A binder at this site has to cover exposed leucines on a helical stretch while accommodating a histidine, an arginine and a glutamate set among them. The target is an anti-sigma factor antagonist from Streptomyces, and the binder is an antibody Fv. No experiment stands behind the structures or outcomes here; all are predictions.

Target sequence: MAAEDAPVPEAAAGPEHGGPYVVRVSGDMDLDHAAELRATLAEALAQAPEGAEIIVDLRNSSFCDSSGLNTLLDARRQALQAGHVLRLAAPSHQLLRLLELTGSSGSFPLDAAVPG

Starting design: VH: QVQLQQSGPELVKPGASVKMSCKASGYTYPLNWIGWVKQRTGQGLEWIGEIVLNLGSTYYNEKFKDKATLTADKSSNTAYMQLSSLTSEDSAVYFCARFRLLSEYFDVYWGQGTTVTVSS VL: DIELTQSPASLSASVGETVTITCRASGNIGSFLAWYQQKQGKSPQLLVYKASNLADGVPSRFSGSGSGTQYSLKINSLQPEDFGSYYCQHDYPYDPFTFGGGTKLEIK

Predicted starting complex, target first:
């Protein structure tokens, strides 16, 4: 937990203003599934409340190739433009190796599991 | 520069467990990989598994999933491996290492090894 | 999973000879292959990464080559300090990495 140096507006008390927006991804993130993944992430971006972090829950996704990674990186760019931080939770070991290989290991905040 | 310092040798009885450590220093990478390798006397290198020290994520070689347990203490930058239900076949030198040969940062570092001797 | 098969398992050679050790992968590993040297009682040391790049401090008499499923380590003009064991290892991101079985290089 990091201390904040400047005042940060208090999160709204209601659920629509306070928590992260979680999107679950199941199955392989590869060329054959890239369109579906892109659509899922685009829907999450459209639905996420203003200022919310977006957490991509990957516990049910054990494989990612370059098409899948590019789709995730595109979603990260779009989330940033929309004012969201896109985090990856429960990334597979294989995805972590791909992130390392491609120089993308610092591109996403990573969590071992969905927080909470 | 990364340095990996392993705990000292262990003499243990069959059926017992042993826990060894690998302390990393100089680690400045986004993902702090620590892998574990077994080598019996006169034998080759067997990969056991690895842990991302700063995340706690683990992955095991299927051969070792019921033998080895990998954990980490982020505050001390230390990875641990516990071996259970020891037999004479577990007598070996165990290395910890960073194996990201092909990453943008390209670093390979090996610990000095921990000798485990299982004797009856 | 991708297996690595090293040949030969052992090799005897004299100082000054040139030797070649091979590593065959059971599937394409995209040149994500490393070679290590291990002297008895010591930790392995990296010689070659990405199939053909020499690690810092490795003498130029060592060279790696290959692509796809077939890779080689060549040692020109063997020196006394070159005797020991050699291992290949892959870090192909789509399969768990593994080591080859090793090659023991002994003085003749």
């Amino acid at each position: 937990m990091a201390a904040e140096d400047a005042p940060v507006p208090e999160a709204a008390a209601g659920p629509e203003h306070g928590g992260p927006y979680v999107v679950r991804v199941s199955g392989d993130m590869d060329l054959d599934h890239a369109a579906e993944l892109r659509a899922t992430l685009a829907e999450a971006l459209a639905q996420a409340p203003e200022g919310a972090e977006i957490i991509v829950d990957l516990r049910n996704s054990s494989f990612c190739d370059s098409s899948g990674l590019n789709t995730l990186l595109d979603a990260r760019r779009q989330a940033l433009q929309a004012g969201h931080v896109l985090r990856l939770a429960a990334p597979s070991h294989q995805l972590l190796r791909l992130l390392e290989l491609t120089g993308s290991s610092g591109s996403f905040p990573l969590d071992a599991a969905v927080p909470g | 520069q990364v340095q990996l310092q392993q705990s000292g040798p262990e003499l243990v009885k069959p059926g017992a467990s042993v826990k060894m450590s690998c302390k990393a220093s100089g680690y400045t990478y986004p993902l702090n990989w620590i892998g574990w390798v077994k080598q019996r006397t006169g034998q080759g290198l067997e990969w056991i598994g690895e842990i991302v020290l700063n995340l706690g994520s683990t992955y095991y070689n299927e051969k070792f999933k019921d033998k080895a347990t990998l954990t980490a203490d982020k505050s001390s930058n230390t990875a641990y491996m516990q071996l259970s239900s020891l037999t004479s076949e577990d007598s070996a030198v165990y290395f910890c290492a960073r194996f990201r040969l092909l990453s943008e940062y390209f670093d390979v570092y090996w610990g000095q090894g921990t000798t485990v001797t299982v004797s009856s | 999973d991708i297996e690595l098969t090293q040949s030969p398992a052992s090799l005897s050679a004299s100082v000054g000879e040139t030797v070649t050790i091979t590593c065959r992968a059971s599937g394409n590993i995209g040149s994500f292959l490393a070679w290590y040297q291990q002297k008895q009682g010591k930790s392995p040391q990296l010689l070659v990464y990405k199939a053909s790049n020499l690690a810092d401090g490795v003498p130029s008499r060592f060279s790696g080559s290959g692509s796809g499923t077939q890779y080689s380590l060549k040692i020109n003009s063997l020196q006394p300090e070159d005797f020991g064991s050699y291992y290949c290892q892959h870090d192909y991101p789509y399969d768990p990495f593994t080591f080859g079985g090793g090659t023991k290089l002994e003085i003749k």

HC and LC mark the antibody's heavy and light chains, each numbered sequentially rather than by an antibody scheme. Residues without either label belong to the target. Each step edits the incumbent, the best design so far.

The first step puts arginine in place of HC Tyr59, tryptophan in place of HC Leu102 and arginine in place of LC Phe97. The tyrosine rests on His93, while the other two graze Leu101 and Arg97 respectively. This binder should bind less avidly than the incumbent. HC Arg59 still meets His93, but HC Trp102 finds no lasting partner and LC Arg97 presses against the target's Arg97. Charge repulsion may contribute, though the edits cannot be separated.

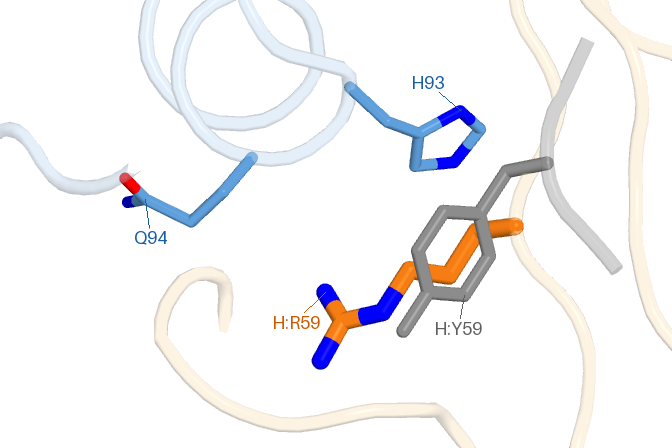
Arginine in place of HC Tyr59 near His93 and Gln94, with the old side chain gray, the new one orange and target residues blue. The close-ups each come from a single predicted structure, whose polar contacts are dashed; some don't hold up in repeat predictions, and the text doesn't count them.

Next come valine in place of HC Leu55, serine in place of LC Tyr94 and histidine in place of LC Phe97. The leucine contacts Leu96, Leu110, Asp111 and Ala112; the tyrosine contacts Phe63, Asp65 and Leu98; the phenylalanine grazes Arg97. Affinity will probably decrease. HC Val55 keeps only Leu110, LC Ser94 loses touch with the target, and LC His97 remains marginal. Lost packing is a plausible shared cause.

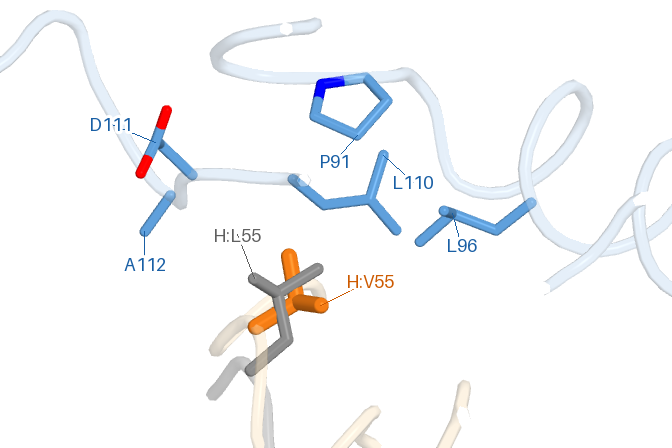
Valine in place of HC Leu55, with Leu96, Leu110, Asp111 and Ala112.

Consider aspartate in place of LC Phe32, a CDR-L1 residue lying against Leu101. Predicted binding is about unchanged, and the incumbent stays. The aspartate only brushes Leu101, while LC Pro93 picks up Arg97. The ring seems dispensable, or its loss is offset.

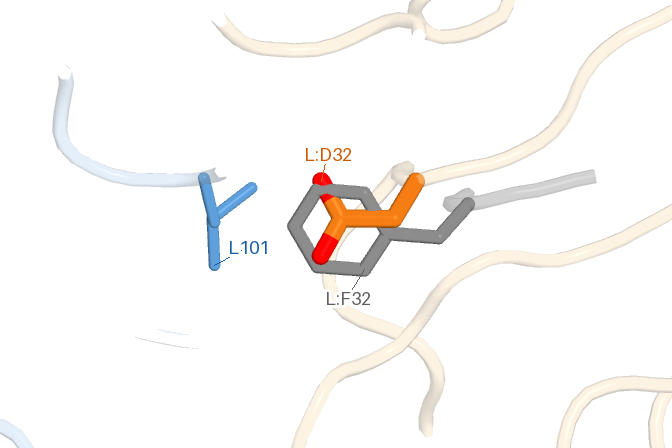
Aspartate in place of LC Phe32, beside Leu101.

The next edit is isoleucine in place of HC Trp33, which in CDR-H1 lies against His93, Leu96 and Arg97 and hydrogen-bonds to Glu100. The resulting binder is predicted to hold less well than the incumbent. Isoleucine makes no sustained contact, and HC Leu31 and HC Leu55 both lose Leu96. A short, branched side chain apparently cannot replace the broad ring.

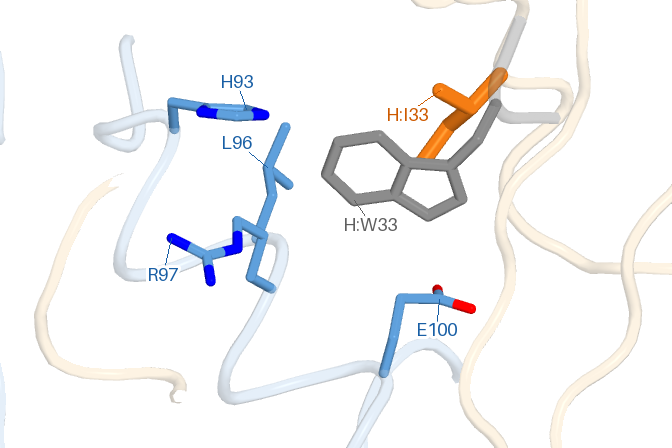
Isoleucine in place of HC Trp33, with His93, Leu96, Arg97 and Glu100.

One step combines phenylalanine in place of HC Leu31, lysine in place of HC Arg100 and leucine in place of LC Pro93. The original leucine touches Leu96 and Ser105, and the arginine rests on Glu100 near Arg97. The proline contacts Leu98 and Leu101, with a backbone hydrogen bond to Gln94. Computed affinity declines. HC Phe31 adds Leu99, Glu100 and Leu110, but the lysine scarcely reaches Glu100, LC Leu93 loses the hydrogen bond, and HC Arg98 loses its salt bridge to Glu100. These polar losses may outweigh the added packing.

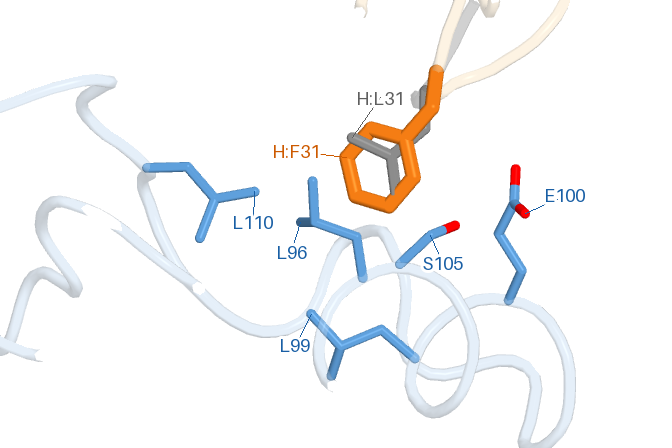
Phenylalanine in place of HC Leu31, with Leu96, Leu99, Glu100, Ser105 and Leu110.

Phenylalanine in place of HC Trp33 again changes the ring that spans His93, Leu96 and Arg97 and bonds to Glu100. This binder should bind more avidly, and it becomes the incumbent. HC Phe33 packs against all four residues without the hydrogen bond, suggesting that the fit of the ring matters more. In this model HC Leu31 also reaches Leu110, and HC Glu50 forms a salt bridge with Arg97.

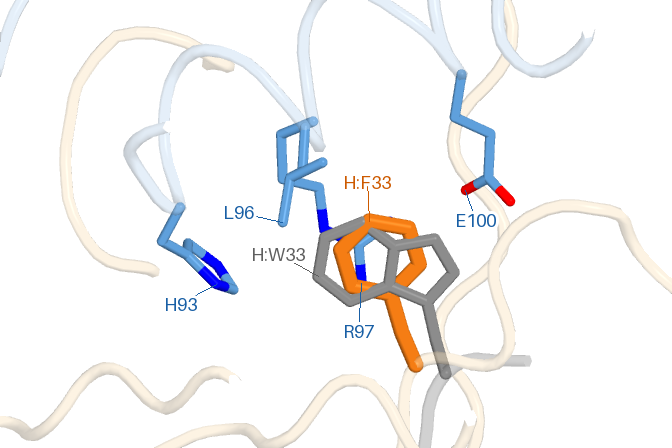
Phenylalanine in place of HC Trp33, with His93, Leu96, Arg97 and Glu100.

On that background come serine in place of HC Leu31, asparagine in place of HC Phe33 and isoleucine in place of HC Phe99. The first two positions cover the patch around Leu96, and the third bonds through its backbone to Arg97. Affinity will probably fall steeply. The binder cannot be placed reliably, so new contacts are unknown. Removing neighboring hydrophobic groups is a likely cause, but no single edit can be blamed.

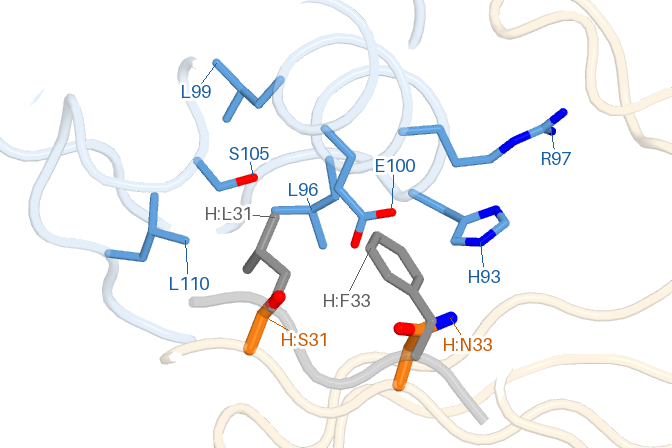
Serine in place of HC Leu31 and asparagine in place of HC Phe33, with His93, Leu96, Arg97, Glu100, Ser105 and Leu110.

Take glutamine in place of HC Leu31, which contacts Leu96, Ser105 and Leu110. It hurts predicted binding. Glutamine only skims those residues and Glu100, probably because an amide is a poor partner for leucines.

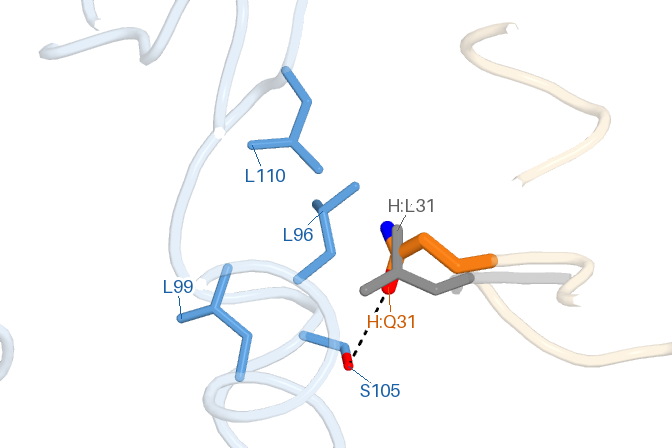
Glutamine in place of HC Leu31, with Leu96, Leu99, Ser105 and Leu110.

Tyrosine in place of HC Phe33 adds a hydroxyl to the ring seated against His93, Leu96, Arg97 and Glu100. The modelled binder holds far less well than the incumbent. Tyrosine hydrogen-bonds to the Leu96 backbone and keeps Leu96 and Glu100, but leaves His93 and Arg97. Accommodating the hydroxyl may pull the ring out of position.

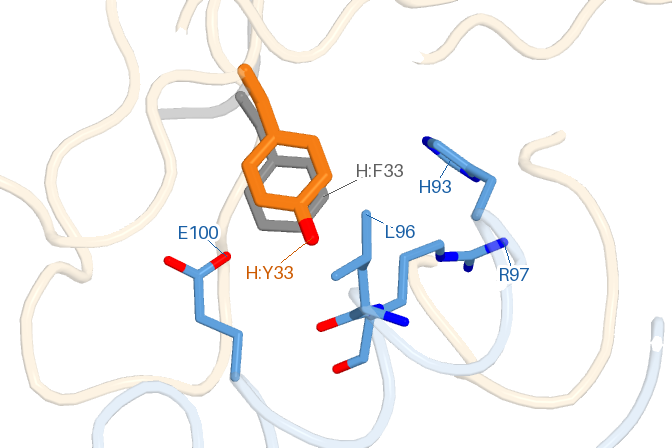
Tyrosine in place of HC Phe33, with His93, Leu96, Arg97 and Glu100.

In CDR-H2, tryptophan in place of HC Glu50 replaces a hydrogen-bond partner of His93 and a salt-bridge partner of Arg97. The prediction is a large decline, with no dependable binding geometry. Either the added bulk or the missing carboxylate could be responsible.

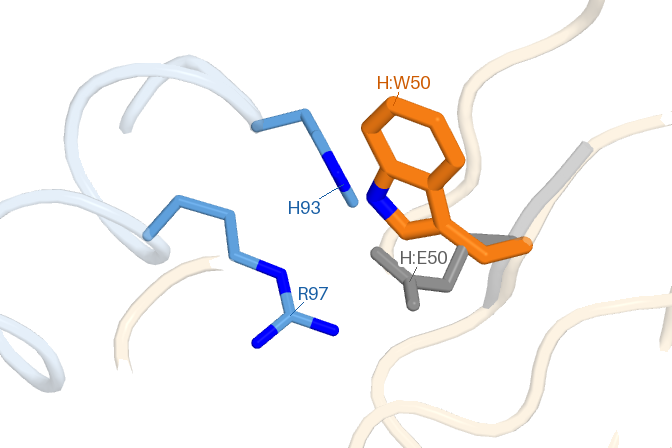
Tryptophan in place of HC Glu50, laid onto the earlier design's pose with His93 and Arg97.

Valine in place of HC Glu50 sets a small side chain at the same spot by His93 and Arg97. This binder should bind far less avidly than the incumbent, and again its placement is uncertain. Since large and small replacements fare alike, loss of the carboxylate is the simpler explanation.

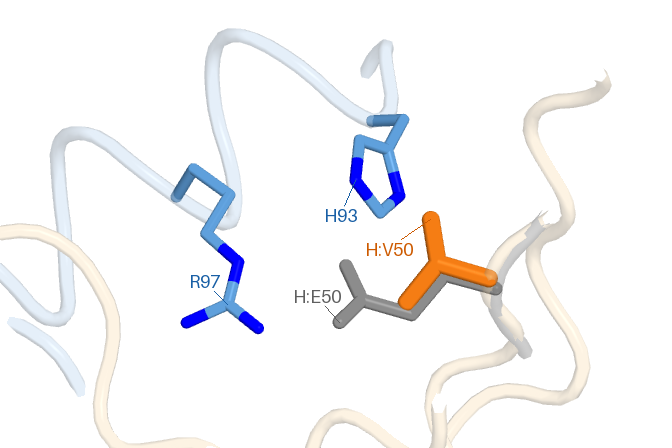
Valine in place of HC Glu50, laid onto the earlier design's pose with His93 and Arg97.

Glycine in place of HC Leu31 removes the side chain touching Leu96, Ser105 and Leu110. Affinity will probably drop sharply. Only a glancing contact with Glu100 is left. The loss exceeds that with glutamine, suggesting that filling this space matters, though added loop flexibility may also count.

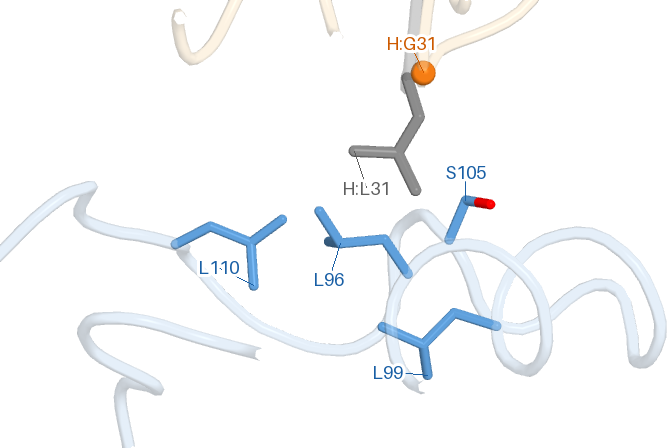
Glycine in place of HC Leu31, with Leu96, Leu99, Ser105 and Leu110.

Now take glutamine in place of HC Phe33, the ring against His93, Leu96, Arg97 and Glu100. Predicted binding suffers greatly. Glutamine merely brushes His93, Leu96 and Glu100, and HC Leu55 loses Leu96. As with isoleucine, removing the ring appears to loosen neighboring packing.

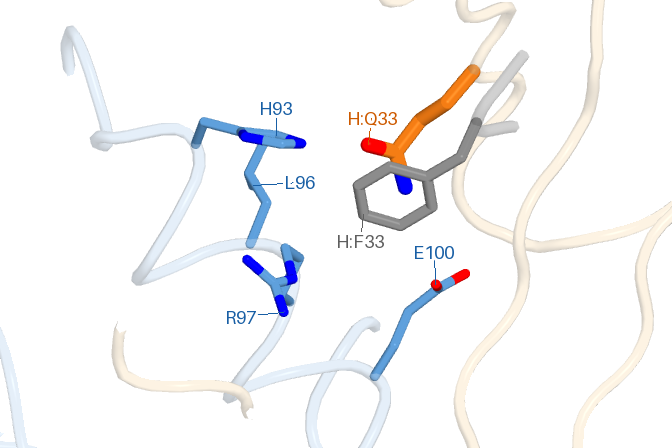
Glutamine in place of HC Phe33, with His93, Leu96, Arg97 and Glu100.

Another step brings tyrosine in place of HC Phe99, glutamate in place of HC Ser103 and serine in place of LC Asp95. The two CDR-H3 residues make backbone hydrogen bonds to Arg97 and Leu101 respectively, while the aspartate has no lasting contact in the incumbent. This binder is expected to hold better, and all three edits are kept. HC Glu103 retains the backbone bond and also packs against Leu101, whereas HC Tyr99 and LC Ser95 make no sustained contact. HC Pro30 gains Gly106, HC Val52 gains Leu96 and HC Leu55 gains Ala112. Meanwhile HC Arg98 loses its Glu100 salt bridge, and LC Tyr94 leaves Phe63 and Asp65. The added packing may explain the gain, but no edit earns individual credit.

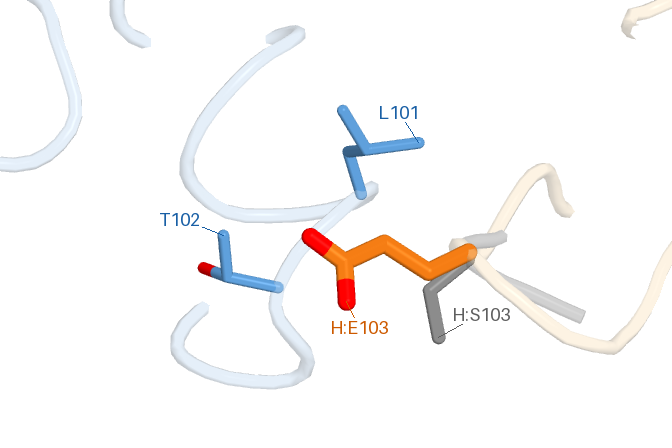
Glutamate in place of HC Ser103, with Leu101 and Thr102.

The best design thus carries HC Phe33, HC Tyr99, HC Glu103 and LC Ser95. It is predicted to bind far better than the start, with a confidently modelled interface.

Final design: VH: QVQLQQSGPELVKPGASVKMSCKASGYTYPLNFIGWVKQRTGQGLEWIGEIVLNLGSTYYNEKFKDKATLTADKSSNTAYMQLSSLTSEDSAVYFCARYRLLEEYFDVYWGQGTTVTVSS VL: DIELTQSPASLSASVGETVTITCRASGNIGSFLAWYQQKQGKSPQLLVYKASNLADGVPSRFSGSGSGTQYSLKINSLQPEDFGSYYCQHDYPYSPFTFGGGTKLEIK

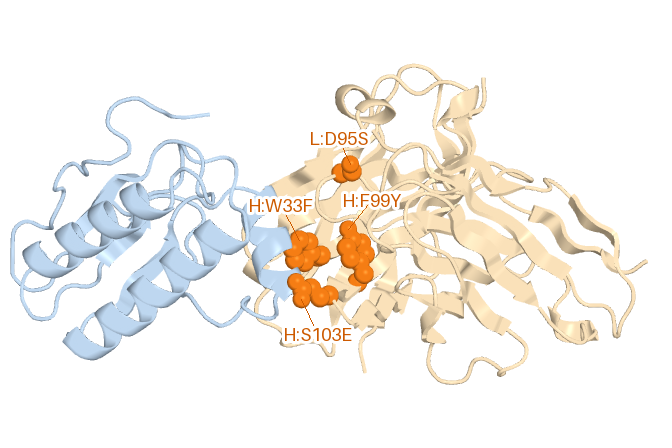
The whole final complex, with the target pale blue, the binder pale orange and side chains that differ from the start as orange spheres.

The predictions favor an interface carried mainly by the heavy chain. They prefer phenylalanine at HC 33 across His93, Leu96, Arg97 and Glu100, a hydrophobic side chain such as leucine at HC 31 against Leu96 and Leu110, and glutamate at HC 50 for His93 and Arg97. Support is less direct for keeping HC Leu55 on the Leu110 loop, HC Arg100 paired with Glu100, and the CDR-H3 backbone bonded to Leu101, while LC 32 tolerates aspartate. They disfavor tyrosine or nonaromatic residues at HC 33, glutamine or glycine at HC 31, nonpolar replacements at HC 50 and, more tentatively, added positive charge beside Arg97.